# Side-chain changes in a minibinder against a Sneathiella DUF309 protein

The target was a DUF309 domain-containing protein from Sneathiella.

Target sequence: MTLLVKEAPYSAADILPQGPMHRRVGDRDCIHAETKRTIELFMGRDDRVSLKSLEKVSLGCVFFEAGYYWEAHEVWEGVWLECLPNSAEKFFLQAMIQLTNAKLKKDLGRFDAAVRLGKLSRALLEQAFSGKVESIYQIRLADITPFFEGFKSNNDI

Starting binder sequence: MSKSLKEVIKRLDELEGDDDAAAKFIREAAKEYKKSPDRELRQYIVIRYNFYTDDAISEEDLLQ

The predicted pose of the binder on its target:
Amino acid sequence: MTLLVKEAPYSAADILPQGPMHRRVGDRDCIHAETKRTIELFMGRDDRVSLKSLEKVSLGCVFFEAGYYWEAHEVWEGVWLECLPNSAEKFFLQAMIQLTNAKLKKDLGRFDAAVRLGKLSRALLEQAFSGKVESIYQIRLADITPFFEGFKSNNDI
Amino acid sequence: MSKSLKEVIKRLDELEGDDDAAAKFIREAAKEYKKSPDRELRQYIVIRYNFYTDDAISEEDLLQ
């Protein structure tokens, strides 16, 4: 897989959750608390650490590429809230956030919802990259495209 | 096909019993959206609804 992560002031081994993945409401507490604290530190809710937007997006990419879609969603949502309305960055982050939702639904066996969310995400990415933008947060459209594999209607079995 | 804001709020009310503070924030956002419609708030509702439920909506669903 092509890596989405750019340079960051952290190691994936230092931030990735230990134990079961958080996939739905109610899974949340003991393992998520450690990761939630790390997210809060790096997202600037604690003044001891201040990251630029690129580094925050890359933190989300670390979670996303490791399959921690819940955590990637929370990180990218934090950056998304700060984006200018209708900016390429806002459409890009909204697309990536919806891709995490699609991946979560797929992991839960909710394939119809996953397909709809994959289509929504792809449309938002096309809008973000509307022919005039080579990269957003140093990420090209081609770097993301492989992550859409597996959102076809599942009639195969 | 489309899901009204009322249906979205109803579905989010079902999550309140999960002791999840995030579901409460989404419901508060939906109430604020009803009083003062705003695209960013609509997008926030869509993103979080799709996060916390087994369903999938878009902005178009909320525009009636």

All structures and outcomes described here were predicted by computation, and none was measured in an experiment.

## Binder helix 3 and the loop after it

The first candidate carried E40->D in binder helix 3, where E40 formed a salt bridge with target K90. The change was predicted to be neutral for binding, and the parent sequence was kept. The shorter D40 only grazed target W80, P85 and K90. The salt bridge therefore seemed dispensable, at least while the negative charge remained.

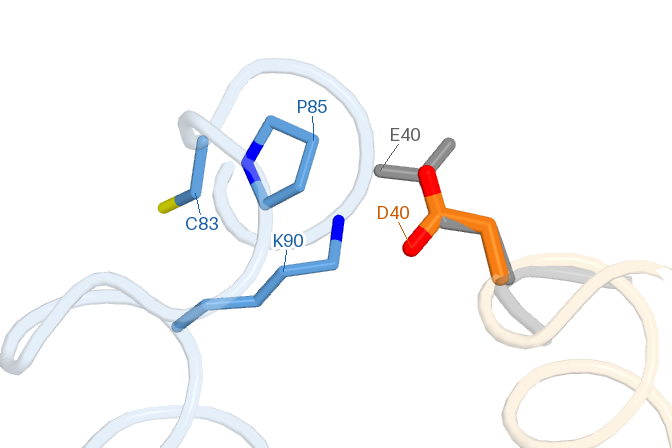
E40->D is shown near target C83, P85 and K90, with the old side chain gray, the new one orange and target residues blue. The close-ups each come from a single predicted structure, whose polar contacts are dashed; the description keeps to bonds found in a majority of the models.

The next candidate combined V46->A and F51->K in helix 3. V46 scarcely reached target Q98, while F51 lay against target W70, H73 and L104. The binder was predicted to attach about as firmly as the parent sequence, which was retained. A46 remained marginal, and K51 kept W70 and H73 but lost L104. The hydrocarbon stem of lysine may have partly replaced the ring.

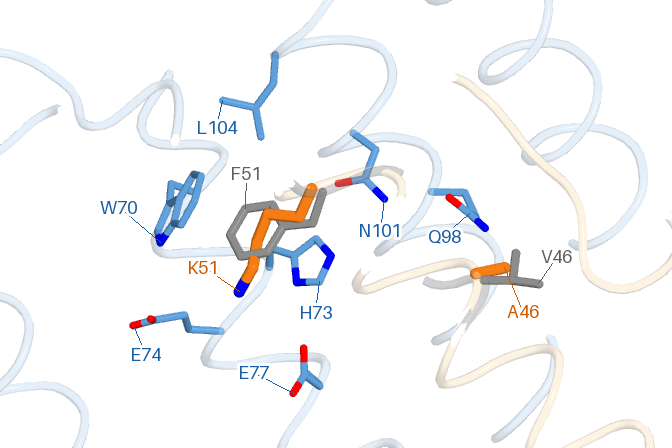
F51->K and V46->A are shown with target W70, H73, Q98 and L104.

E40->K was paired with V46->I, altering both the partner of target K90 and the residue bordering target Q98. The modelled complex appeared much less stable than that of the parent sequence. K40 lost the salt bridge and only brushed target W80 and L81, while I46 stayed peripheral. Repulsion between K40 and target K90 was plausible, although neither change was tested alone.

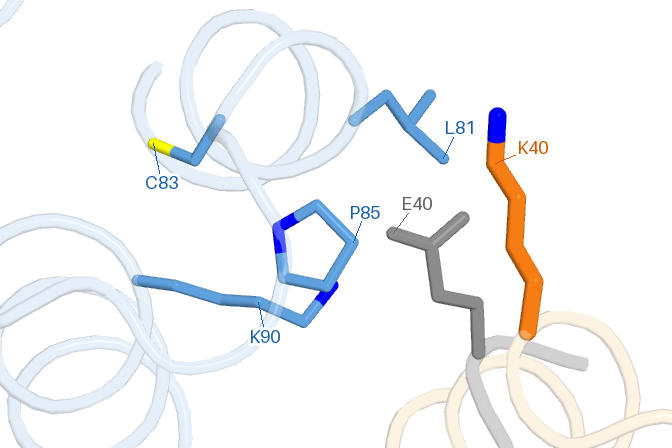
E40->K is shown with target L81, C83, P85 and K90.

D54->Q and A56->Q lay in the loop after helix 3. D54 formed a salt bridge with target R110, and A56 nestled against target A113, R116 and L117. Relative to the parent sequence, the pair made the predicted interaction much weaker. The binder could not be placed reliably, so loss of the charge pair and crowding at position 56 both remained possible causes.

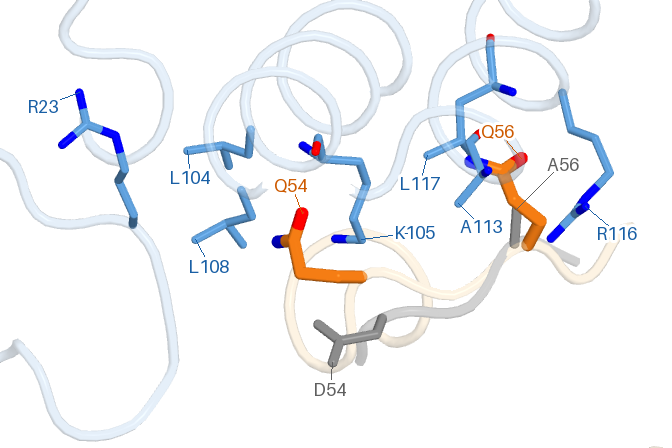
D54->Q and A56->Q are overlaid on the parent's pose near target K105, A113, R116 and L117.

E40->R and A56->E replaced the acid facing target K90 and the methyl group against target A113, R116 and L117. The combination was predicted to be a major setback for binding, and no dependable bound arrangement emerged. Arginine may have repelled K90, or glutamate may have been too large for the alanine site, despite the nearby positive charge of R116.

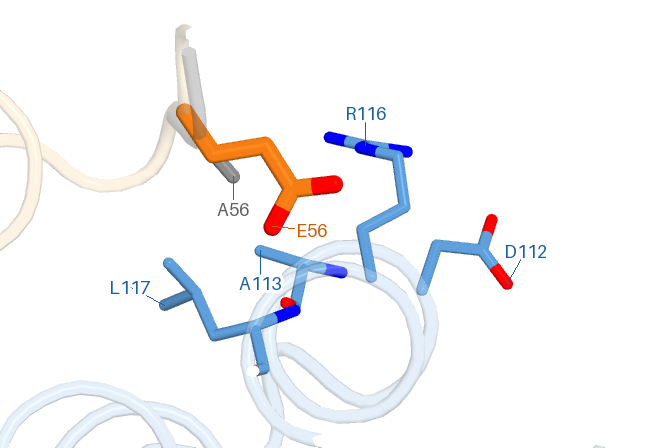
A56->E is overlaid on the parent's pose beside target D112, A113, R116 and L117.

Another candidate joined V46->I, at the margin near target Q98, with A56->S, against target A113, R116 and L117. This binder was expected to attach far less firmly than the parent sequence. S56 hydrogen-bonded to R116 and kept L117 but lost A113, while I46 still hardly met Q98. The site may prefer a nonpolar group at 56, but V46->I, now present in another unfavorable pair, could also have been responsible.

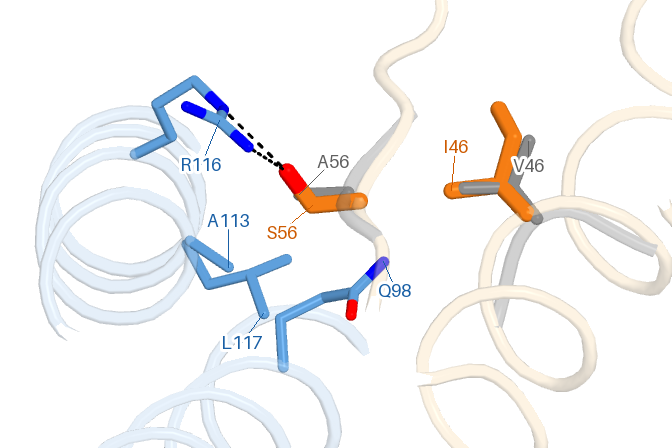
A56->S and V46->I are shown with target Q98, A113, R116 and L117.

## Binder positions 47 and 51

I47->Y changed a helix 3 residue that rested on target W80, Q94 and I97 and made a backbone hydrogen bond to target N101. The computed complex appeared far less stable than that of the parent sequence, and the binder's position was uncertain. Tyrosine may have been too long or too polar for this partly hydrophobic site.

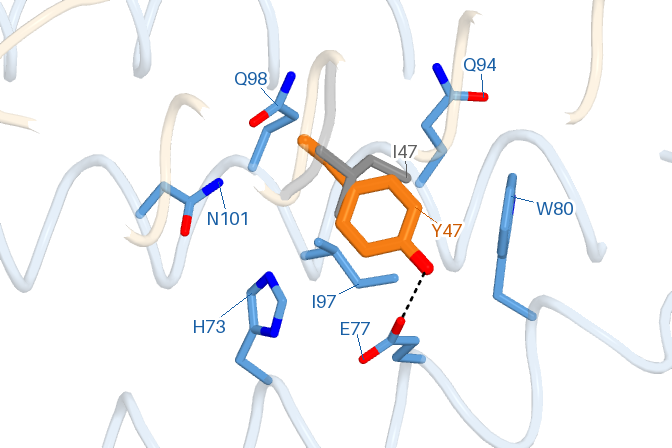
I47->Y is shown among target W80, Q94, I97 and N101.

I47->F put a ring without a hydroxyl at the same site against target W80, Q94 and I97. The predicted interaction was neither stronger nor weaker, and the parent sequence stood. F47 contacted target E77, W80, I97 and Q98 and preserved the bond to target N101. A ring evidently fitted, which pointed to the hydroxyl as the likely difficulty with tyrosine.

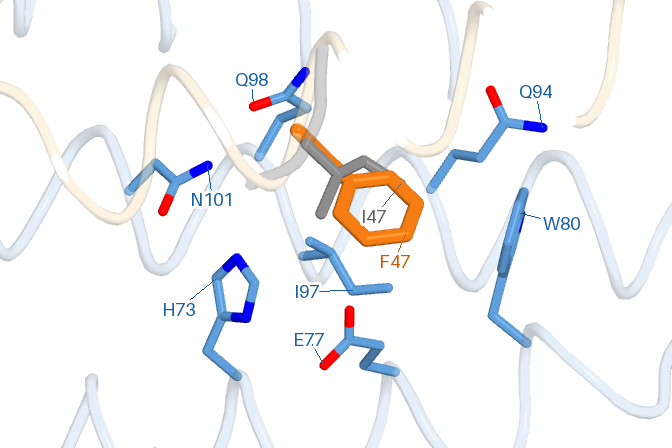
I47->F is shown with target E77, W80, I97, Q98 and N101.

F51->Y added a hydroxyl to the ring lying against target W70, H73 and L104. The change was predicted to benefit binding, and this candidate became the parent sequence. Y51 kept W70 and L104, leaned on target R28, and made backbone hydrogen bonds with R28 and target K105. Binder E16 and D19 gained salt bridges to target K36 and R28, respectively, while binder Y52 left target V25 and W70. Tyrosine probably suited a site where hydrophobic and polar groups meet.

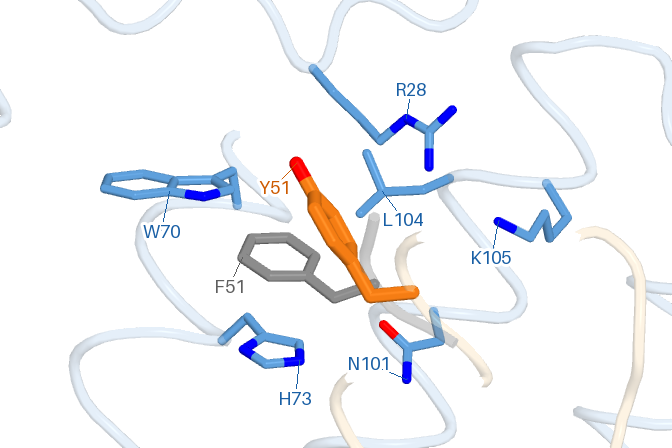
F51->Y is shown with target R28, W70, H73, L104 and K105.

## The surface around target W80

E40->W and D55->S were introduced together. In the new parent sequence, E40 touched target W80 and paired with target K90, whereas loop residue D55 had no persistent contact. The binder was predicted to attach much less firmly, and its placement was unresolved. Trading the acid at 40 for a bulky ring was a plausible cause, though D55->S could have contributed.

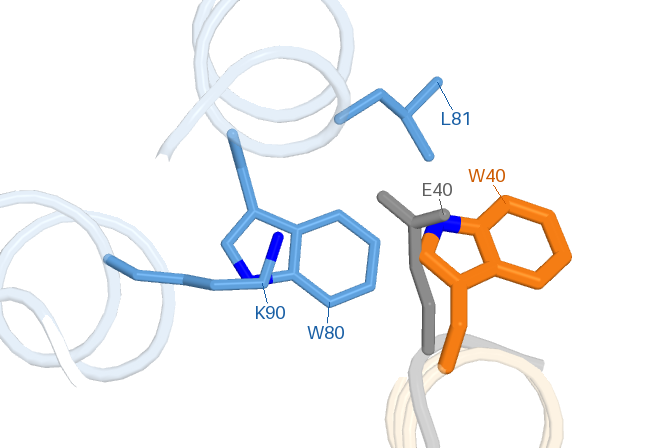
E40->W is shown near target W80, L81 and K90.

I47->M replaced the branched side chain against target W80, Q94 and I97 with a flexible one. The modelled complex appeared much less stable than that of the parent sequence. M47 retained those contacts and added target Q98, but the links from binder E16 to target K36 and from binder R39 to target N86 disappeared. These distant losses may have mattered, since the local contacts did not explain the result.

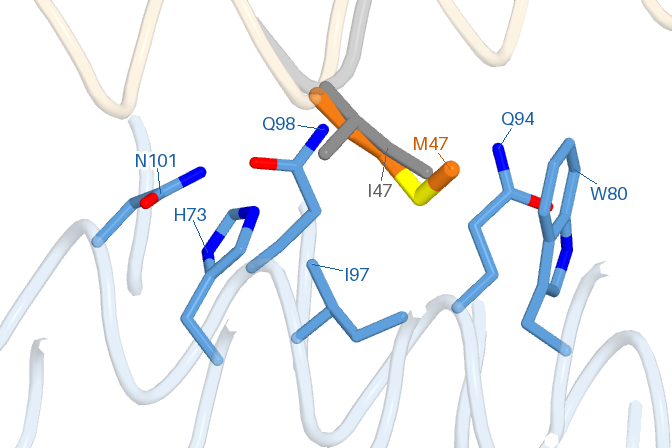
I47->M is shown with target W80, Q94, I97, Q98 and N101.

E40->Q removed the charge, with little change in shape, from the residue touching target W80 and K90. Relative to the parent sequence, it made the predicted interaction far weaker. Q40 lay against K90 without a salt bridge, and binder E16 and D19 lost their own salt bridges. Given that aspartate had been tolerated, negative charge seemed more important here than side-chain length.

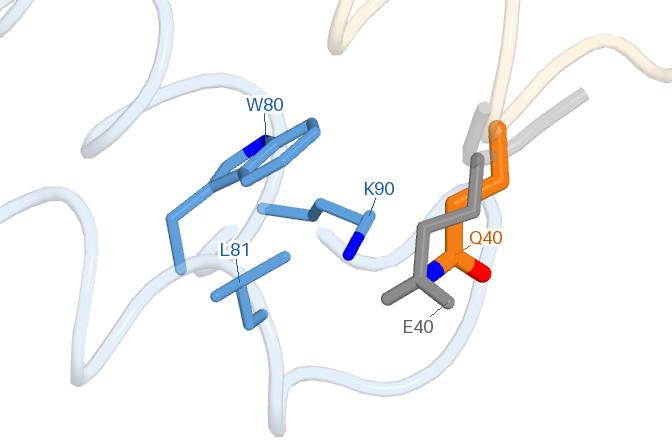
E40->Q is shown beside target W80, L81 and K90.

I47->G removed the side chain that covered target W80, Q94 and I97. The change was predicted to be strongly unfavorable for binding, and no trustworthy complex was obtained. Glycine probably left a cavity at the interface and may also have destabilized helix 3.

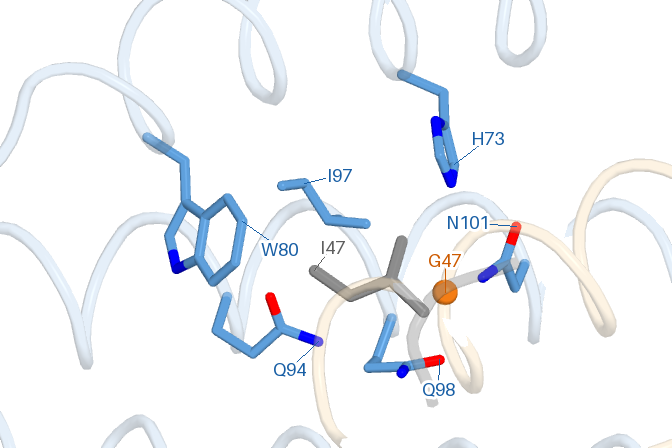
I47->G is shown with target W80, Q94, I97 and N101.

D13->R was combined with I47->M. D13, in helix 1, had no lasting target contact, and I47 sat against target W80, Q94 and I97. This binder was predicted to attach more firmly, and it became the parent sequence, with Y51 retained. M47 kept the contacts of isoleucine and added a backbone hydrogen bond with target H73, while binder E16 settled against target W70. Because I47->M alone had been unfavorable, D13->R made the difference in this background. The contacts did not reveal why, as R13 lay near the like-charged target R45.

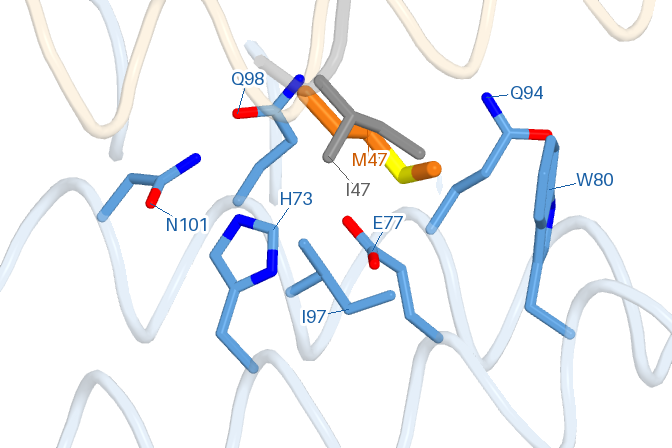
I47->M is shown with target H73, W80, Q94, I97 and N101.

## The helix 3 face from target K90 to L117

N50->S shortened a helix 3 residue that hydrogen-bonded to target Q98, touched target N101 and L117, and made a backbone hydrogen bond to target K105. The computed complex appeared far less stable than that of the parent sequence. S50 preserved these contacts except the bond to Q98, which serine was probably too short to make.

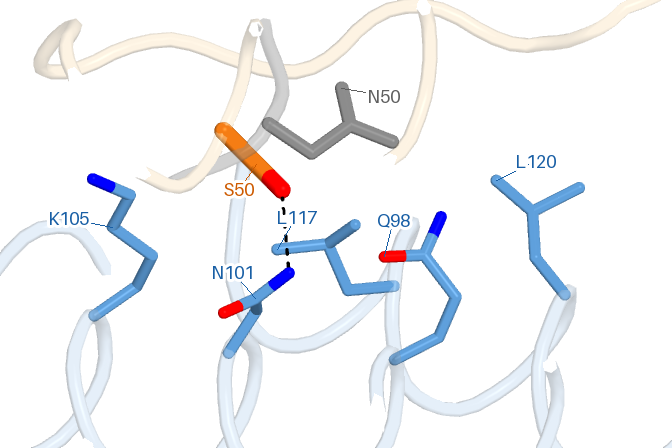
N50->S is shown with target Q98, N101, K105 and L117.

N50->M placed a longer, nonpolar side chain among the same target residues, Q98, N101, K105 and L117. It made the predicted interaction much weaker than that of the parent sequence. M50 touched Q98 and L117 but lost the hydrogen bonds, and binder A56 withdrew from target A113 and R116. Both substitutions at 50 thus suggested a need for the bond between asparagine and Q98.

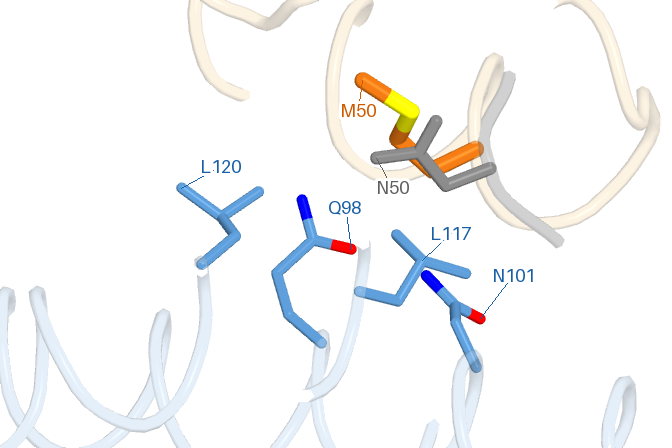
N50->M is shown with target Q98, N101, L117 and L120.

E40->Y replaced the acid that lay against target W80 and paired with target K90. The change was predicted to harm binding severely. Y40 contacted target W80, P85 and K90 and hydrogen-bonded to target N86, but the binder shifted, separating its I9 from target L81 and its E16 from target K36. New local contacts apparently could not offset the missing charge and the displacement.

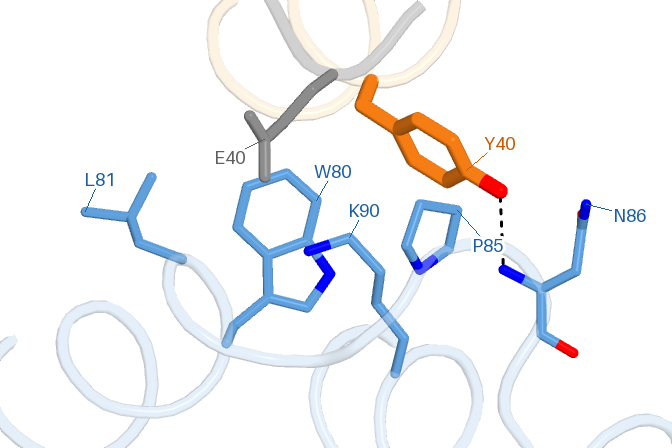
E40->Y is shown with target W80, P85, N86 and K90.

M47->I and Y51->L were applied together. M47 lay on target W80, Q94 and I97, and Y51 touched target W70, H73 and L104 and made backbone bonds with target R28 and K105. The binder was expected to attach about as firmly as the parent sequence, which was kept. I47 contacted target E77, I97 and Q98, while L51 retained only W70 and H73. Binder Y52 moved against W70, perhaps compensating for the smaller residue.

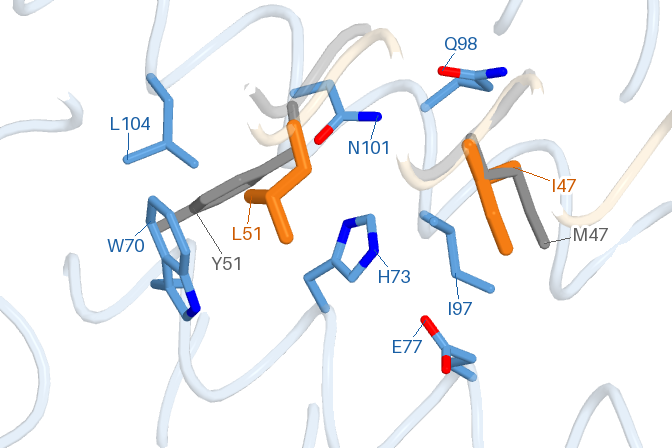
M47->I and Y51->L are shown with target W70, H73, E77, I97 and Q98.

E40->Q was combined with S58->D. E40 formed its salt bridge with target K90, and loop residue S58 lightly touched target L120. The modelled complex appeared much less stable than that of the parent sequence. Q40 hydrogen-bonded to K90, D58 rested on L120, and binder E16 lost its salt bridge to target K36. The result matched that of E40->Q alone, suggesting that a hydrogen bond could not replace the charge, while the effect of S58->D remained unknown.

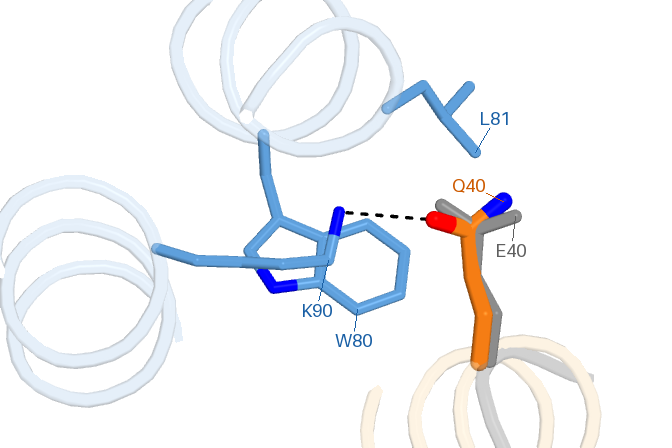
E40->Q is shown with target W80, L81 and K90.

## The complex as a whole

The best candidate carried D13->R, I47->M and F51->Y. It was predicted to bind far better than the starting design, and its interface was modelled with confidence.

Final binder sequence: MSKSLKEVIKRLRELEGDDDAAAKFIREAAKEYKKSPDRELRQYIVMRYNYYTDDAISEEDLLQ

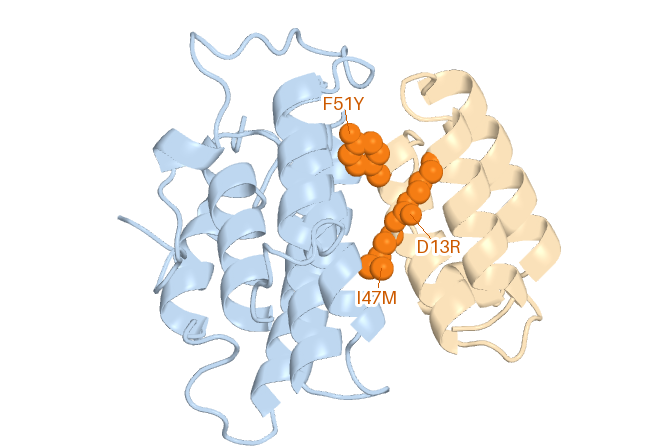
The whole final complex is shown with the target pale blue, the binder pale orange and the side chains that differ from the start as orange spheres.

Helix 3 carried most of the interface. The predictions favored an acid at binder position 40 near target K90, a sizeable nonpolar residue at 47 against target W80 and I97, and asparagine at 50 for target Q98. Tyrosine was preferred to phenylalanine at 51, beside target W70 and R28, although lysine and leucine were tolerated there in paired changes. Methionine at 47 was favored only alongside R13.

At the edges, binder E16, D19, R48 and D54 paired with oppositely charged target residues, and the small A56 fitted against target A113, R116 and L117. Evidence for keeping D54 and A56, and for avoiding isoleucine at 46, came only from paired changes. The predictions argued more directly against removing the negative charge at 40, placing glycine or tyrosine at 47, and giving up the asparagine at 50.